Side-chain changes in a nanobody designed against NADH-quinone oxidoreductase subunit E

Target, NADH-quinone oxidoreductase subunit E from Pectinatus (possibly a single domain): MIEDSSKFELTDELKIKIDKILDDHHHDFTQIVGVLIDVQDEIPQHYIPKVVAFYIAEKLPLKLSVIYDCITFYDALSEKPRGRYPIEICDSIACKVNNNEFLLGALKDLLGIDFGTVTYDGRFTIEKVSCFGACDRAPAVRINKIVYGPLKTKEQVRSLLEQFV

Starting nanobody (both chains numbered sequentially): QVQLVETGGGLVQAGGSLRLSCATSGFIDGVIAEGWYRQAPGKERELVASINDDGGTNYADSVKGRFTISRDNAKNTISLEMNSLKPDDTAVYYCNIARMVGGFENNWGQGTQVTVSS

The predicted pose of the binder on its target:
């Protein structure tokens, strides 16, 4: 089930966890990055929703803009659901004619996710991106700035995914 | 590199008052929060008081109502007014200025000794 980020609910259970994390860090602004990482780890989709960022900003306290500066600067933090290994698939017309639909279908089937969600183990997200210049290797993905392709069978895709632990 | 200088420490009788000041060596860009920390012998450094760039403050429970942090932007200083001092307040006090300049950055002073005698 894909959750709409605009409908994320800051439950009382999550508030209790966040309050404990803030207390463990002594409401100390020098520990803000550690606070954000610990809170992100308590959220199933491994990101900092807006309502959570606002809650932390008020309780620490720090300006909300500082919270977002941290999130955008540090690769370990995300304001959107994001896995440890974002799998980038090209959304250009050239890639569509080179059978990217097979590749997308194989990824969704093997990982059990759609766009905007993270695998249960936190490893993968699938992201549509602008062309990254690998149409001659299509169908291809880019993971951590490295292009992998052509990926013409589901077993090739499975073998690739198993390399990312 | 940001350089911070704490002043105002010293020896004081219990129940007395001190004012600590932290000055910088010029203009500091990207400041997001400032604070006072203390470390007693054999203990970890702990937050005493902080102030963020829009004026939000935070105080350790042990100093609430007795200590007041303030910022003077014209003088580029932050201050800690310490009233009703107790022997348990004895520590080296450090100033910290946090910046967001391409990343989160903590800048610490060398510290000033505060000793509260009974």
């Amino acid at each position: 089930m894909i959750e709409d980020s605009s409908k994320f609910e800051l439950t009382d259970e999550l508030k209790i966890k966040i309050d404990k994390i803030l207390d463990d860090h002594h409401h100390d602004f020098t520990q803000i990055v550690g606070v954000l990482i610990d809170v992100q780890d308590e959220i199933p989709q491994h990101y900092i929703p807006k309502v959570v960022a606002f809650y932390i900003a008020e309780k620490l306290p720090l300006k909300l803009s500082v919270i977002y500066d941290c999130i955008t600067f540090y690769d370990a933090l995300s304001e959107k659901p994001r896995g440890r290994y974002p799998i980038e698939i090209c959304d250009s017309i050239a890639c569509k004619v080179n059978n990217n639909e097979f590749l997308l279908g194989a990824l969704k089937d093997l990982l059990g996710i759609d766009f905007g969600t993270v695998t249960y183990d936190g490893r993968f997200t699938i992201e549509k991106v602008s062309c990254f210049g690998a149409c001659d290797r299509a169908p291809a993905v880019r993971i951590n700035k490295i292009v992998y392709g052509p990926l013409k069978t589901k077993e090739q895709v499975r073998s690739l995914l198993e390399q990312f632990v | 590199q940001v350089q911070l200088v704490e002043t105002g420490g010293g020896l004081v009788q219990a129940g007395g008052s001190l004012r600590l000041s932290c000055a910088t060596s010029g203009f500091i860009d990207g400041v997001i929060a400032e604070g006072w920390y203390r470390q007693a012998p054999g203990k970890e450094r702990e937050l005493v008081a902080s102030i963020n760039d829009d004026g939000g403050t935070n105080y350790a429970d042990s100093v609430k109502g007795r200590f007041t942090i303030s910022r003077d932007n014209a003088k580029n200083t932050i201050s800690l007014e310490m009233n009703s001092l107790k022997p348990d307040d004895t520590a080296v006090y450090y100033c910290n200025i946090a910046r967001m300049v391409g990343g989160f950055e903590n800048n610490w002073g060398q510290g000033t000794q505060v000793t509260v005698s009974s």

All structures and binding outcomes described here were predicted by computation rather than measured.

Step 1. N96→Y replaced a CDR3 asparagine that only grazed target F29 and T30. Introducing it brought a large decline in predicted binding. No reliable complex could be modelled, possibly because the ring had too little room beside F29, and the starting design was retained.

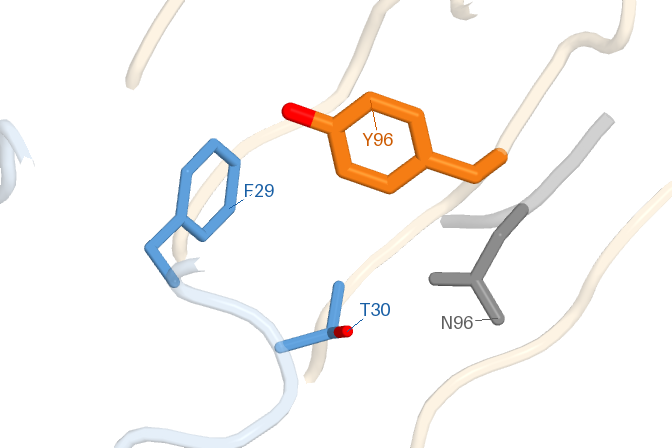
N96→Y beside target F29 and T30, with the old side chain in gray, the new one in orange and target residues in blue. Only one of the repeated predictions is pictured each time, with dashes for its possible hydrogen bonds; the description keeps to bonds found in a majority of the models.

Step 2. I32→V altered a CDR1 residue resting on target V66, and G102→N a CDR3 residue that skimmed target F73. Relative to the starting design, predicted affinity was raised, and both changes were carried forward. Binder V32 still met V66, while N102 lay against F73. Binder F104 exchanged side-chain contact with target Y74 for V66 and C70, and N106 gained a hydrogen bond to the target T30 backbone. CDR3 may have settled more closely, although neither change could be credited alone.

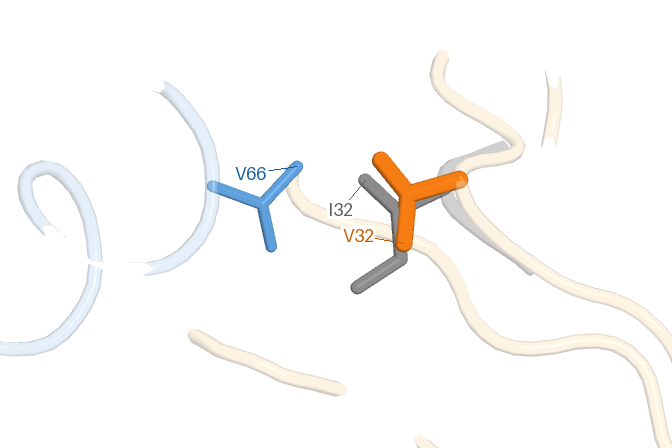
I32→V beside target V66.

Step 3. F104→Y added a hydroxyl to a CDR3 ring that lay against target F29, T30, I32, V66 and C70, and whose backbone hydrogen-bonded to target Y74. This variant was predicted to bind worse and was dropped. The tyrosine hydrogen-bonded to the F29 backbone but no longer packed against F29 or T30. The new bond perhaps failed to repay the burial of a polar group in largely nonpolar surroundings.

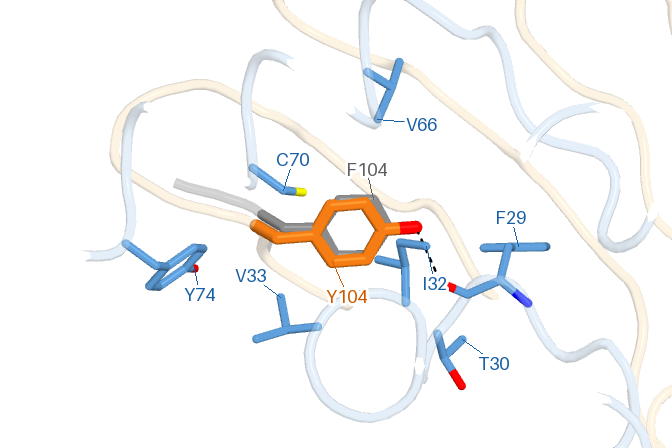
F104→Y among target F29, T30, I32, V66, C70 and Y74.

Step 4. Two changes were made: V32→M, at the contact with target V66, and D53→Q, at a CDR2 salt bridge with target K63. The predicted outcome was a decline, and neither was kept. Both residues still touched their partners, but the salt bridge disappeared, binder N102 left target F73, and binder F104 shifted from target F29 and V66 toward V33 and Y74. The longer methionine may have displaced CDR3.

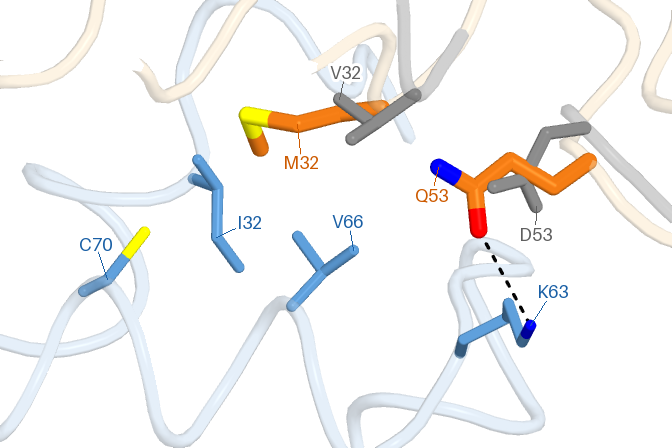
V32→M and D53→Q near target I32, K63, V66 and C70.

Step 5. A33→M lengthened a CDR1 residue lying against target F29, and N52→I replaced a CDR2 residue at the fringe of target P61, L62 and K63. Introducing them produced a steep decline in predicted binding, and both were discarded. The complex could not be placed with confidence; crowding near F29 was one plausible cause.

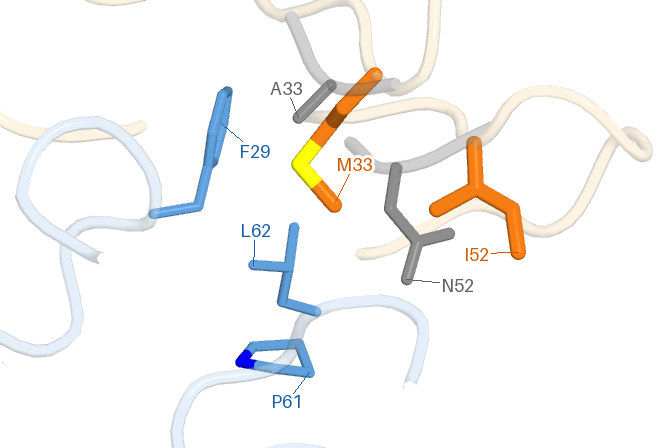
A33→M and N52→I near target F29, P61 and L62.

Step 6. F104→L removed the ring that touched target F29, T30, I32, V66 and C70. Relative to the best design so far, predicted affinity rose, and leucine was adopted. The backbone hydrogen bond to target Y74 survived, but the side-chain packing did not, and binder D53 and D54 loosened against target K63. The contacts did not explain the gain, although a smaller nonpolar residue may have fitted with less strain than either aromatic.

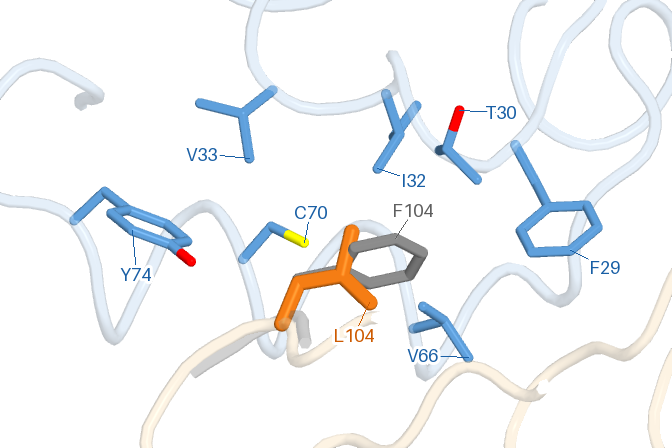
F104→L among target F29, T30, I32, V66, C70 and Y74.

Step 7. In CDR2, N52→T replaced the asparagine bordering target P61, L62 and K63, while G56→I replaced a glycine with no stable target contact. This variant was predicted to bind better and became the best design so far. Binder T52 remained peripheral, I56 settled against target P61, and D54 again packed against K63. Covering the nonpolar proline ring probably helped, although the changes were not tested separately.

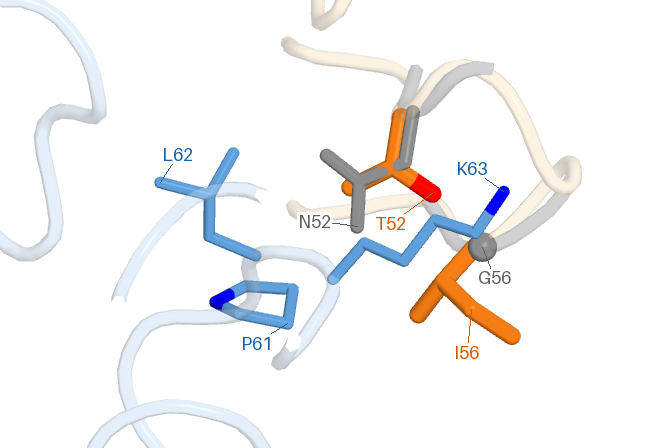
N52→T and G56→I beside target P61, L62 and K63.

Step 8. The change D29→S was made at a CDR1 position with no lasting target contact. The predicted outcome was essentially no change, and aspartate was retained. Serine also made no contact, so the lost charge apparently mattered little, and a new contact between binder T52 and target P61 brought no evident benefit.

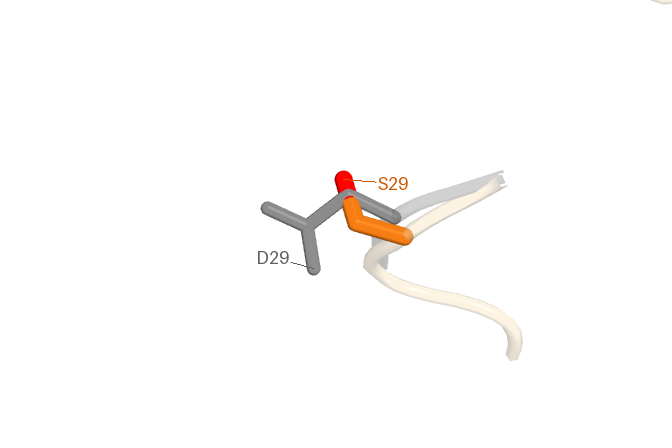
D29→S, with no target residue close enough to be drawn.

Step 9. D29→S was combined with V101→I in CDR3, where the valine likewise had no regular partner on the target. Introducing the pair gave no appreciable shift in predicted binding, and it was set aside. Neither new side chain engaged the target.

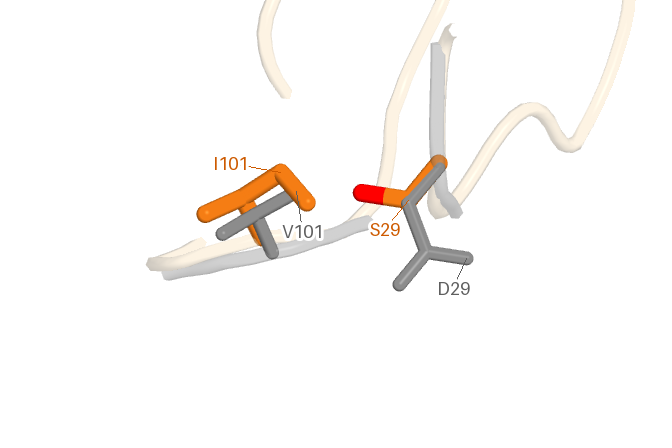
D29→S and V101→I, with no target residue near enough to show.

Step 10. V101→I was then considered alone, again replacing a valine without steady contact. Predicted affinity was neither clearly raised nor lowered, so valine stayed. Binder T52 again met target P61, but the isoleucine found no partner, suggesting that added hydrophobic bulk achieved little away from the target.

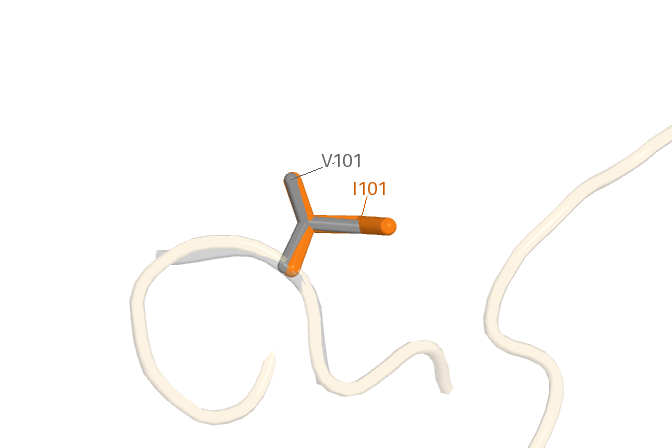
V101→I, with no target residue in drawing range.

Step 11. In CDR2, S50→I replaced a serine against target F29, and D54→E lengthened an aspartate against target K63. This variant was predicted to bind far worse and was dropped. Both contacts persisted, but binder N58 lost its hydrogen bond to the target H27 backbone. The branched isoleucine may have pushed that loop away, although a contribution from the glutamate could not be excluded.

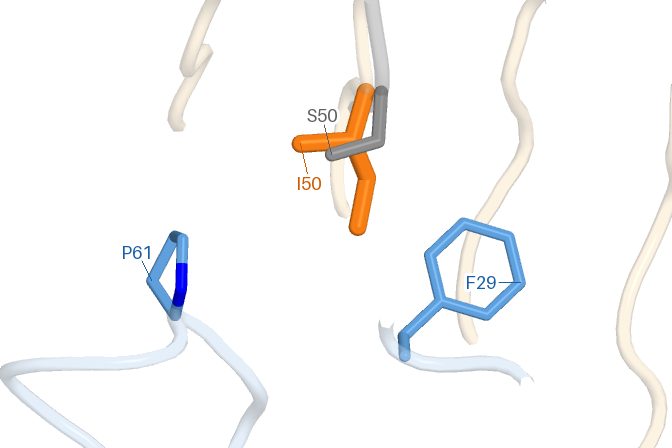
S50→I beside target F29 and P61.

Step 12. Two changes were made: A33→Y, against target F29, and I56→L, against target P61. The predicted outcome was a large decline, and neither was retained. Binder Y33, V32 and L104 touched F29, whereas S50 and N96 lost it, and the bond from N58 to target H27 broke. Leucine only brushed P61. The tyrosine probably disturbed the seating of F29, perhaps compounded by poorer cover of the proline.

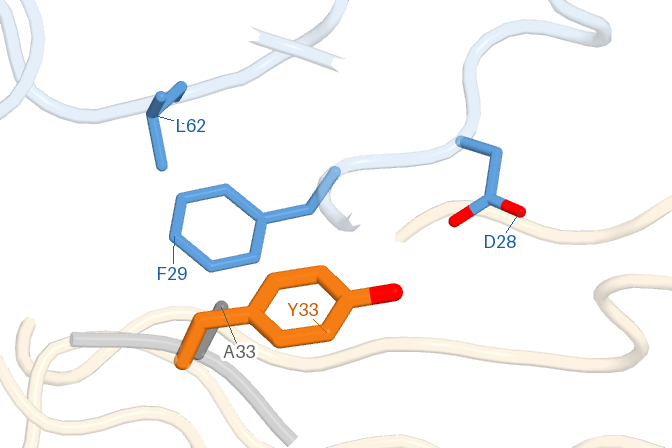
A33→Y near target D28, F29 and L62.

Step 13. A33→V enlarged the alanine against target F29, and T52→L the threonine at the edge of target P61 and L62. Introducing them caused a sharp decline in predicted binding, and both were rejected. No dependable binding arrangement emerged. Every enlargement of binder A33 had thus fared badly, suggesting a tight space, although each came with a second change.

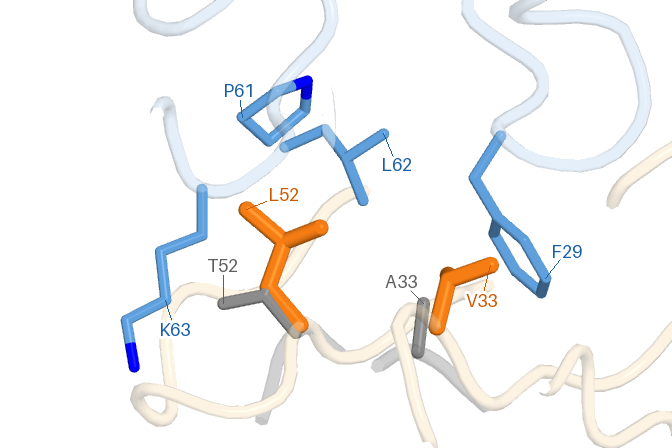
A33→V and T52→L near target F29, P61, L62 and K63, with the variant laid onto the earlier design's pose.

Step 14. D53→T replaced the aspartate that formed a salt bridge with target K63. Relative to the best design so far, predicted affinity was about the same, and aspartate remained. Threonine scarcely reached the lysine. The ion pair therefore seemed dispensable, as can happen when water competes for both charges.

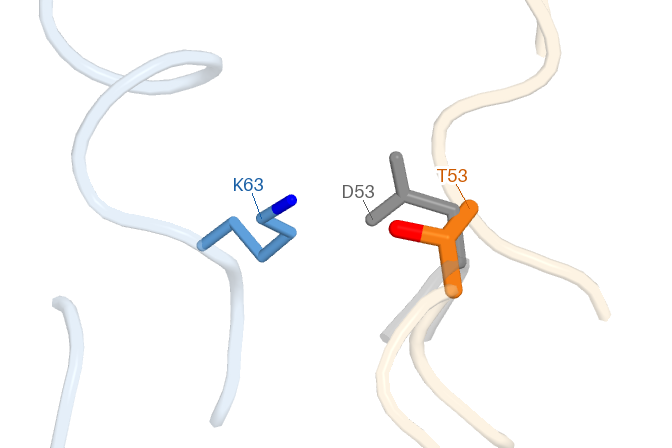
D53→T beside target K63.

Step 15. M100→Y replaced a CDR3 methionine lying against target D69 and C70. This variant was predicted to bind worse and was discarded. Tyrosine kept contact with D69 and hydrogen-bonded to its backbone, but lost C70. The flexible methionine probably followed this helical surface better than a rigid ring.

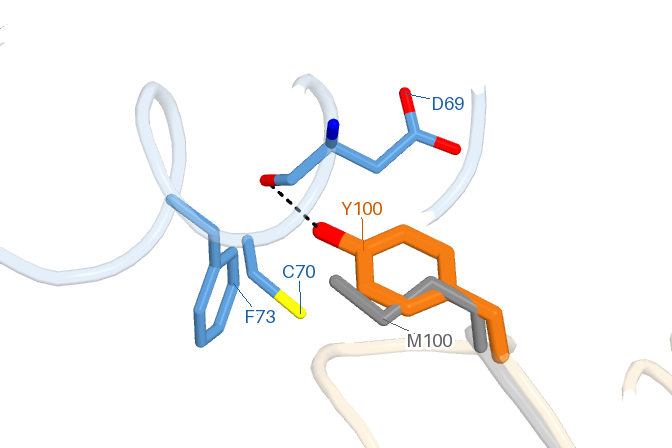
M100→Y beside target D69, C70 and F73.

Step 16. The changes S50→Q and D53→N were made at the contact with target F29 and the salt bridge with target K63, respectively. The predicted outcome was a decline, and neither was carried forward. Glutamine still touched F29 and hydrogen-bonded to the backbone of target H27, F29 and P61, while asparagine hardly met K63. Since the salt bridge had seemed dispensable in step 14, bulk at binder position 50 was the likelier cause.

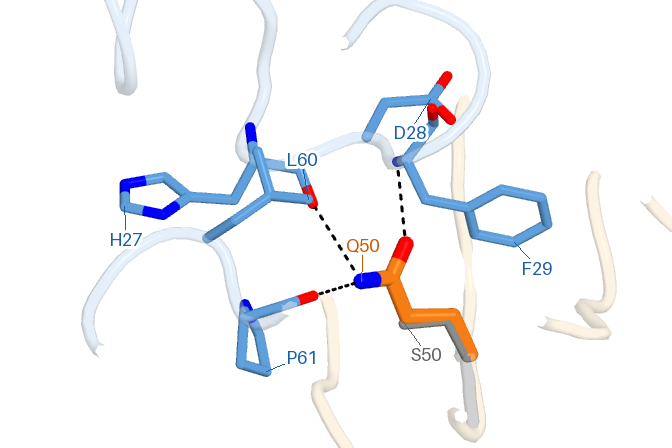
S50→Q among target H27, D28, F29, L60 and P61.

Step 17. V32→E placed a charge where the binder's valine rested on target V66. Introducing it brought a decline in predicted binding, and valine was retained. Glutamate still touched V66 but lay close to target D69, and binder N96 lost contact with target F29. Repulsion between the two carboxylates was the probable cause.

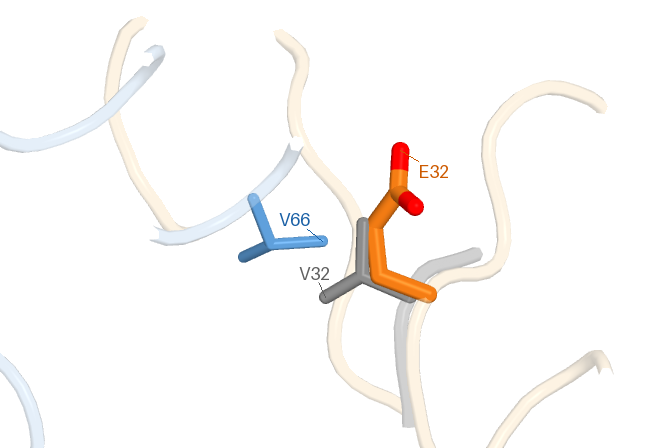
V32→E beside target V66.

The best design overall was that of step 7, carrying I32→V, N52→T, G56→I, G102→N and F104→L. It was predicted to bind far better than the starting nanobody, with moderate confidence in the modelled interface.

Final sequence: QVQLVETGGGLVQAGGSLRLSCATSGFIDGVVAEGWYRQAPGKERELVASITDDGITNYADSVKGRFTISRDNAKNTISLEMNSLKPDDTAVYYCNIARMVNGLENNWGQGTQVTVSS

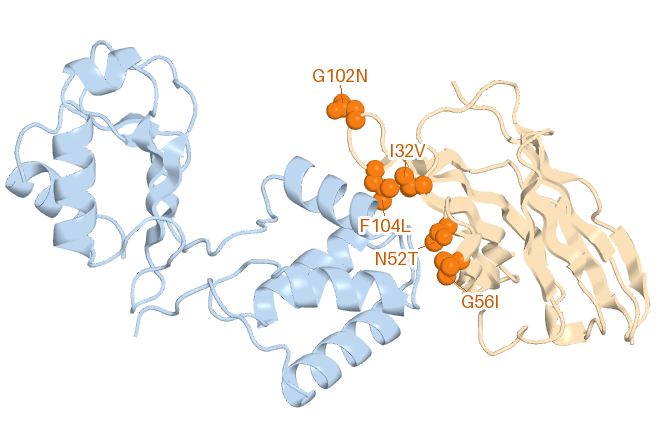
The final complex, with the target in pale blue, the binder in pale orange and side chains that differ from the start as orange spheres.

In the final model, the interface centred on target F29, surrounded by binder A33, Y37, S50, N96 and A98. The predictions favored small residues at binder positions 33, 50 and 96, although only 96 was changed alone. Along the same target loop, binder Y37 and L47 met D28, N58 hydrogen-bonded to the H27 backbone, and N106 and W108 covered T30.

Elsewhere, the predictions favored moderately sized nonpolar side chains: binder V32 on target V66, I56 on P61, M100 on D69 and C70, and leucine rather than an aromatic at 104, whose backbone bonded to Y74. Binder N102, against target F73, and T52 were favored only as members of pairs. Binder positions 29 and 101 and the salt bridge to target K63 appeared to matter little. The features to avoid, on these predictions, were bulk around F29, negative charge near D69, and larger polar side chains that added hydrogen bonds at the expense of fit.